The target is the putative mono-oxygenase ydhR from unclassified Hyphomicrobiales.

Target sequence: MPVILQVSFVWDEDEDAVRAESLAQAQALARRDEFEWKVILRDAPSKISGAIYLFANRQKAEAWRNDLFERRGRDIEARIFEIDEAASRLTRAPIGRAGFAPATGHGHAAAESMPIDELNASNDE

Starting nanobody, numbered sequentially: QVQLQESGGGLVQAGGSLRLSCAASGNISRDNLMGWYRQAPGKEREFVAGITYLGIAYYADSVKGRFTISRDNAKNTVYLQMNSLKPEDTAVYYCAVLQYSFSRGLTSKRYWGQGTQVTVSS

Backbone model:
């Protein structure tokens, strides 16, 4: 059963440093398959950043969350949510590939599972 | 396990230029952010510039347009070209590397150089 891990934290560093670290982390994560996808979030006025991850199962999400807590401790909020699959499909949420059908009739689902190299190929060529 | 060696600091007149270099050695991975911080006397260390492995650069507002960060991935070396220097740029400049690894999930570690003094006289 796929799950969502929702993460948030407050920062007090320079915003450009936070953005640099966020992009560097994303580049480091680009070839990893521990999660299905990650949405990286920032609200600069409140100095809150975070992410929403889709995991293929709860065990993967828990392992990732436990590593985050080990590194950040009490400075991070992290919650795992089960997905209401039927309702979420009606609103075209990008919930995995195996076991879900895309809600669109226009063939957009393949891009959601593409490796980073395939997503970047149009930029190089 | 990562060692950082800064060079290129010194004394310069206002309006002048300096180029800092920082060579990283030891157990370096591709998944890193290289950058520069600075600390003036009586102040907290502050971010100056950072550059990702793929070459995307970020700058603190106070140095945008005057400083340029670059890196040579083959040499694991980061550079900071500092132009139009002001007395306010006087500080110890620290090279930093934030390195990611995946041995047990995503982890990161930041390494610091010993610092190089930059002094801008009026």

All structures and binding changes here are computed predictions, not measurements.

Q: In round 1, what comes of changing the binder's aspartate 31 to tyrosine in CDR1?

A: Predicted binding is essentially unchanged, so the parent sequence stays. Asp31 rests against target Ala28, and tyrosine also reaches target Gln27, to no evident benefit.

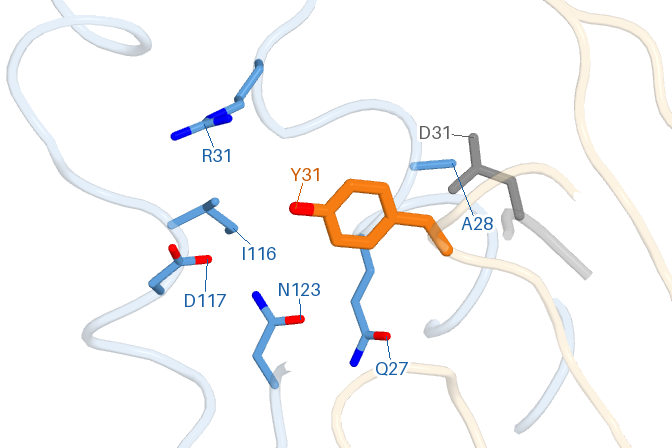
Aspartate 31 to tyrosine near target Gln27, Ala28 and Arg31, with the old side chain gray, the new one orange and target residues blue. Only one of the repeated predictions is pictured each time, with dashes for its possible hydrogen bonds; the text goes by what most predictions agree on, which may be fewer bonds.

Q: Round 2 pairs tyrosine 58 to asparagine in CDR2 with threonine 107 to phenylalanine in CDR3. How does the binder fare?

A: The calculation strongly disfavors the pair, and it is dropped. Tyr58 covers target Asp16, Arg19, Ala20 and Leu23, whereas asparagine reaches only Ala20. Binder Lys64 also loses its salt bridge to target Asp16, while position 107 still touches target Arg71. Losing the ring is a plausible cause, though neither substitution is isolated.

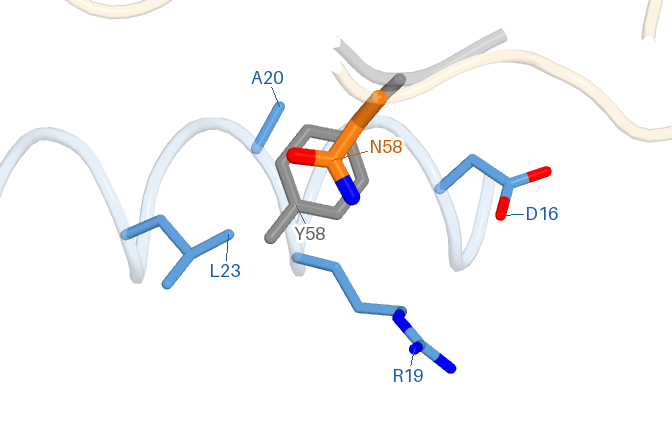
Tyrosine 58 to asparagine, with target Asp16, Arg19, Ala20 and Leu23.

Q: What happens in round 3, with leucine 33 to histidine in CDR1?

A: Predicted binding is sharply reduced, and leucine stays. Binder Leu33 lies against target Ala20, Glu21 and Ala24, but the histidine variant cannot be placed reliably. A polar ring probably suits this alanine-lined patch poorly.

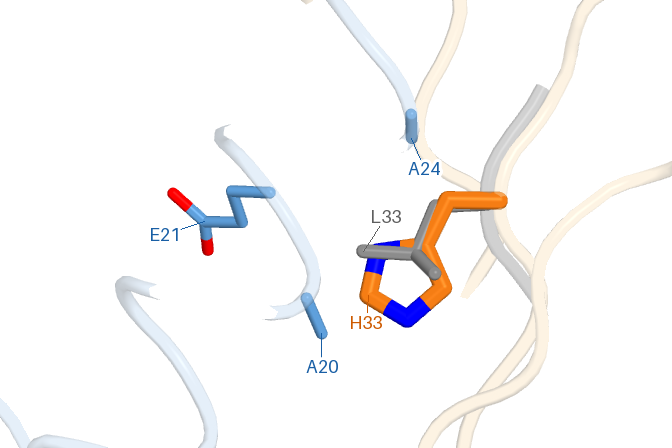
Leucine 33 to histidine, overlaid on the parent's pose beside target Ala20, Glu21 and Ala24.

Q: Round 4 changes the binder's threonine 107 to aspartate. What follows?

A: Predicted binding is improved, and this becomes the parent sequence. Threonine merely touches target Arg71; aspartate keeps that contact and adds a salt bridge. The backbone of binder Leu106 also gains a hydrogen bond to that arginine. Pairing opposite charges likely explains the gain.

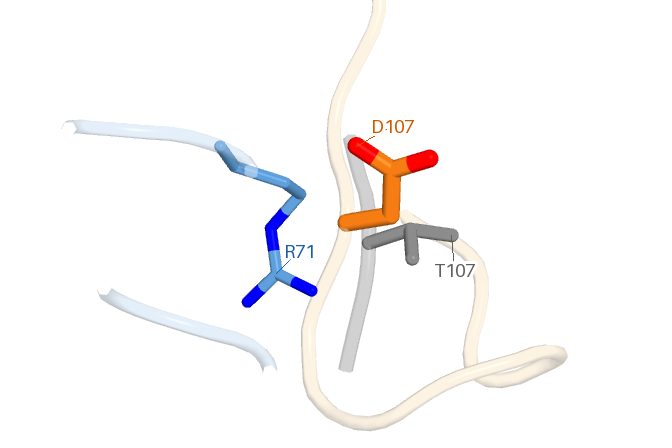
Threonine 107 to aspartate, with target Arg71.

Q: What about round 5, with the binder's tyrosine 58 to phenylalanine and tyrosine 100 to phenylalanine?

A: The variant is superior by the score, and both substitutions carry forward. Phe58 still covers target Arg19, Ala20 and Leu23. In CDR3, Phe100 still meets target Ala24, Gln25 and Ala28, although the tyrosine's hydrogen bond to the backbone of target Glu21 is gone. The rings seem to matter more than their hydroxyls, but the contacts do not explain the gain.

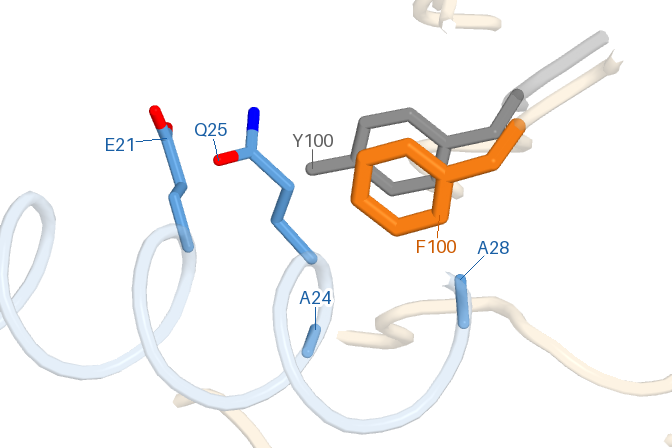
Tyrosine 100 to phenylalanine, with target Glu21, Ala24, Gln25 and Ala28.

Q: Round 6 combines leucine 54 to lysine, phenylalanine 100 to lysine, arginine 104 to lysine and aspartate 107 to tyrosine. How does this binder compare?

A: It is far inferior by the score and is discarded. No dependable complex emerges. In the parent sequence, Leu54 touches target Gln27, Phe100 lies along a target helix, Arg104 forms salt bridges with target Asp67 and Glu70, and Asp107 pairs with target Arg71. Replacing nonpolar contacts with charges and removing the aspartate could each contribute.

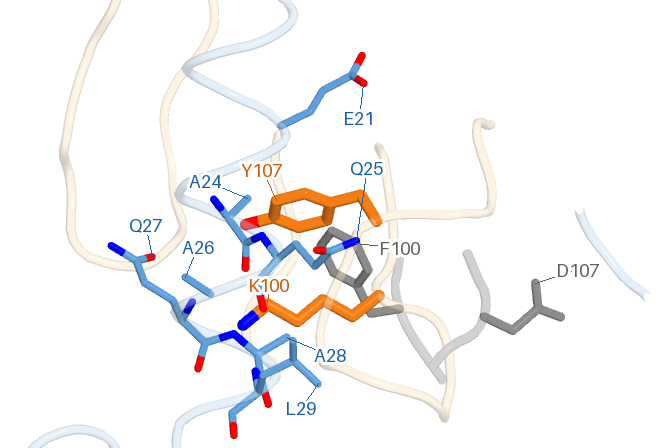
Phenylalanine 100 to lysine and aspartate 107 to tyrosine, overlaid on the parent's pose, with target residues including Ala24, Gln25 and Ala28.

Q: In round 7, the binder takes aspartate 31 to serine, tyrosine 53 to phenylalanine, phenylalanine 102 to proline and arginine 104 to glutamate. What results?

A: Predicted binding is reduced, so none is kept. Positions 31 and 53 make much the same contacts as before, but Pro102 gives up the phenylalanine's hold on target Ala28 and Arg32. Glu104 forms a salt bridge with target Arg71 in place of those to Asp67 and Glu70, and binder Lys64 loses its own to target Asp16. The new pairing apparently cannot offset the combined losses.

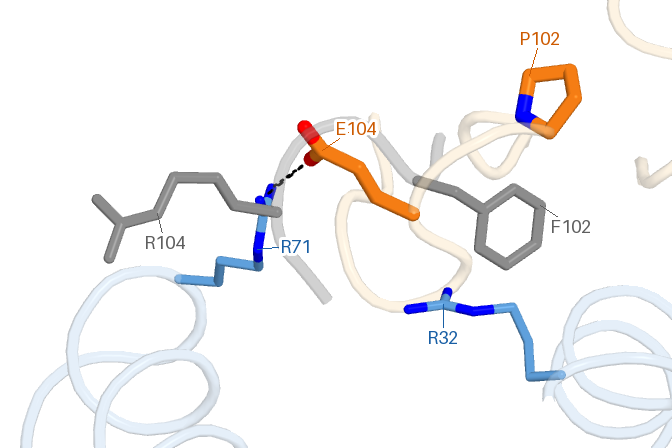
Arginine 104 to glutamate and phenylalanine 102 to proline near target Arg32 and Arg71, with the old binder overlaid on the new pose.

Q: How does the binder respond to aspartate 31 to leucine in round 8?

A: The score shows no real change in predicted binding, and aspartate remains. Leucine keeps the contact with target Ala28 and adds target Leu119. As in round 1, extra contact here seems to count for little.

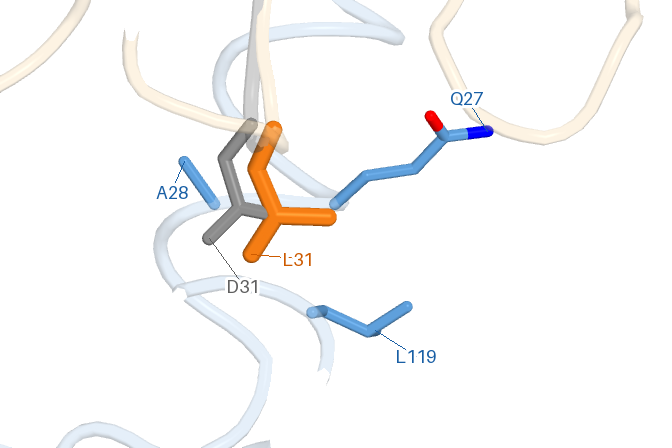
Aspartate 31 to leucine near target Gln27, Ala28 and Leu119, with the old binder overlaid on the new pose.

Q: Round 9 tries threonine 52 to serine in the binder's CDR2. What is the effect?

A: The calculation disfavors serine, so threonine stays. Both hydrogen-bond to target Gln27, but only threonine also nestles against target Leu23, Ala24 and Gln27. Its methyl group probably supplies useful nonpolar contact.

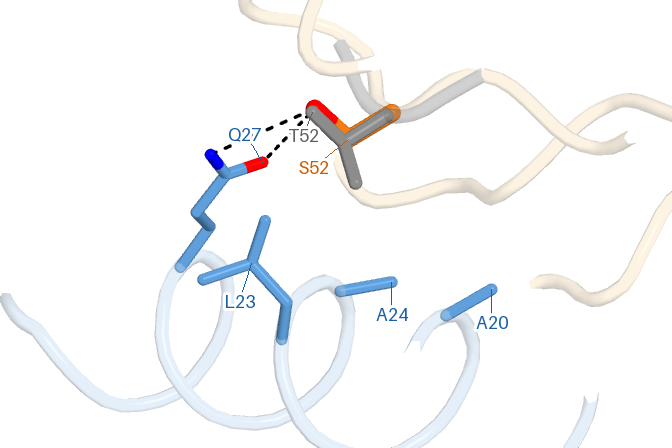
Threonine 52 to serine, with target Ala20, Leu23, Ala24 and Gln27.

Q: And the binder's phenylalanine 58 to alanine, in round 10?

A: Predicted binding is greatly reduced, and phenylalanine is retained. Alanine touches target Ala20 but loses Arg19 and Leu23, despite a new backbone hydrogen bond from binder Leu54 to target Gln27. This lone substitution supports the inference from round 2 that position 58 needs a broad side chain.

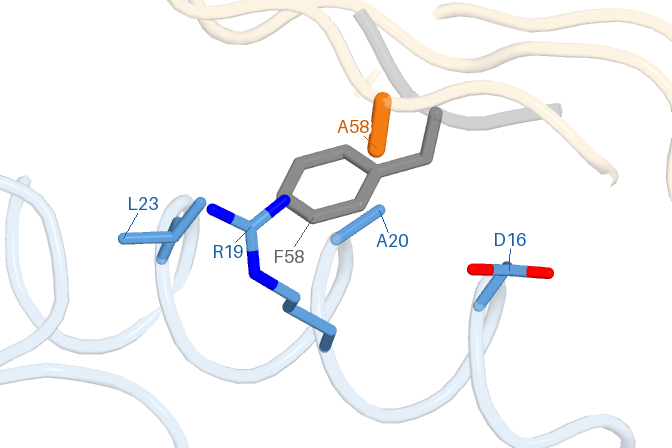
Phenylalanine 58 to alanine, with target Asp16, Arg19, Ala20 and Leu23.

Q: Round 11 brings leucine 33 to serine, tyrosine 53 to phenylalanine, leucine 54 to arginine and phenylalanine 102 to alanine. How does the binder do?

A: The set is heavily disfavored by the calculation and abandoned. Its position on the target is uncertain. It removes the nonpolar side chains that meet target Ala20 and Ala24 (Leu33), Gln27 (Leu54), and Ala28 and Arg32 (Phe102). Round 3 makes binder position 33 a suspect, but the blame cannot be divided.

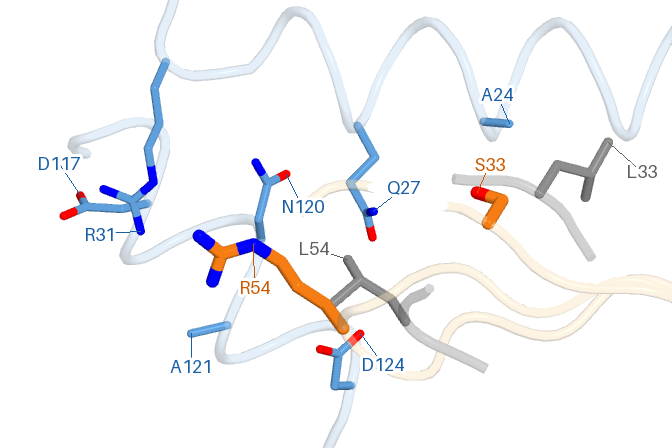
Leucine 54 to arginine and leucine 33 to serine, with target residues including Ala24, Gln27 and Arg31.

Q: What does round 12 yield, with the binder's tyrosine 53 to aspartate and leucine 98 to phenylalanine?

A: By the score it is much inferior, and the parent sequence stands. Asp53 hydrogen-bonds to target Gln27, which tyrosine only grazes, and Phe98 touches target Glu21 as leucine does. However, binder Leu33 loses target Ala24 and binder Thr52 loses target Leu23. Disturbing those central contacts may outweigh the gains.

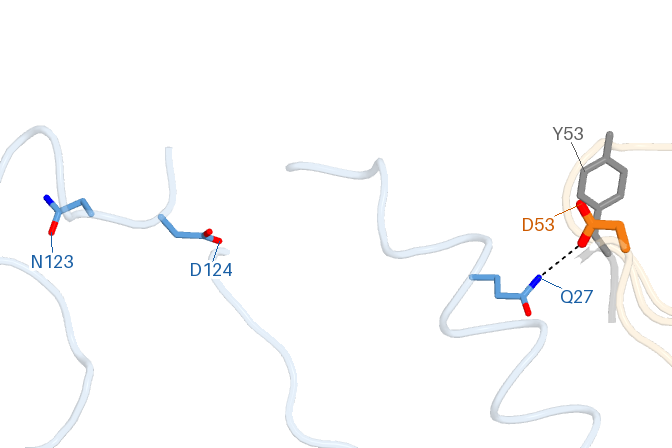
Tyrosine 53 to aspartate, with target Gln27, Asn123 and Asp124.

Q: In round 13, what does tyrosine 59 to methionine do in CDR2?

A: It leaves predicted binding about the same and is not adopted. Either binder side chain only brushes target Asp16, so little seems at stake.

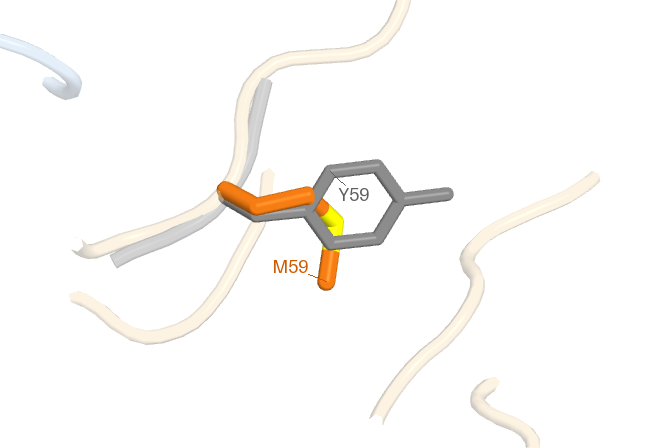
Tyrosine 59 to methionine, with no target residue near enough to draw.

Q: Round 14 changes isoleucine 56 to leucine in the binder's CDR2. How does that go?

A: Predicted binding is reduced, and isoleucine stays. Both isomers touch target Leu23, so the contacts leave the difference unexplained.

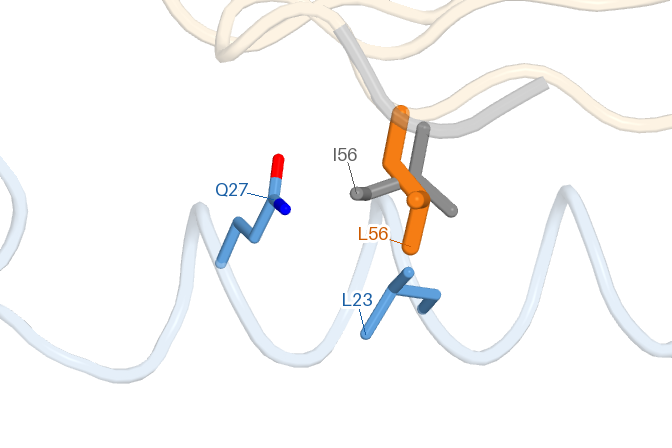
Isoleucine 56 to leucine, with target Leu23 and Gln27.

Q: Round 15 gives the binder aspartate 31 to tyrosine, isoleucine 56 to proline, serine 101 to tyrosine and glycine 105 to serine. What is the outcome?

A: The calculation favors the combination, and all four are kept. Ser105 preserves glycine's backbone hydrogen bond to target Asp67, adds one through its side chain and touches target Trp64. Pro56 still meets target Leu23, and the backbones of binder Leu54 and Gly55 now hydrogen-bond to target Gln27, perhaps because proline stiffens the loop. Tyr31 adds contact with target Gln27, which brought no benefit in round 1, and position 101 makes no lasting contact before or after. Pro56 and Ser105 are plausible contributors, but neither is tested alone.

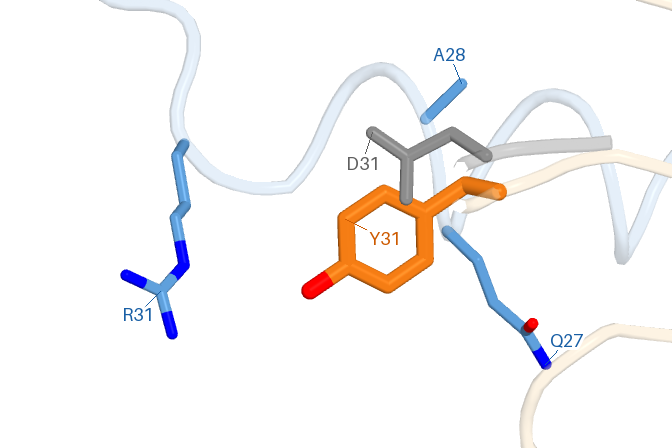
Aspartate 31 to tyrosine, with target Gln27, Ala28 and Arg31.

The best design combines rounds 4, 5 and 15, with a confidently modelled interface and predicted binding greatly improved over the start.

Final sequence: QVQLQESGGGLVQAGGSLRLSCAASGNISRYNLMGWYRQAPGKEREFVAGITYLGPAFYADSVKGRFTISRDNAKNTVYLQMNSLKPEDTAVYYCAVLQFYFSRSLDSKRYWGQGTQVTVSS

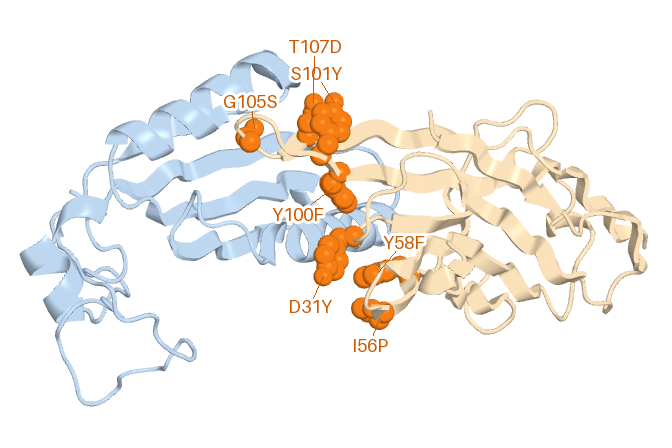
The final complex, with the target pale blue, the binder pale orange and side chains that differ from the start as orange spheres.

The predictions favor nonpolar cover along the target helix around Ala20, Leu23, Ala24 and Ala28: leucine at binder position 33, threonine at 52 and aromatic rings at 58 and 100. At the target's Asp67 and Arg71 they favor polar partners, most clearly aspartate at binder position 107 and possibly serine at 105. The best model also has CDR2 hydrogen bonds to target Gln27, binder Phe102 against target Arg32, and salt bridges from binder Lys64 and Arg110 to target Asp16 and Glu21.

Binder positions 31 and 59 appear tolerant. The calculations argue against polar replacements at 33, small side chains at 58, serine at 52 and leucine at 56, and, less certainly, against positive charges at 54 and 100 or losing the ring at 102.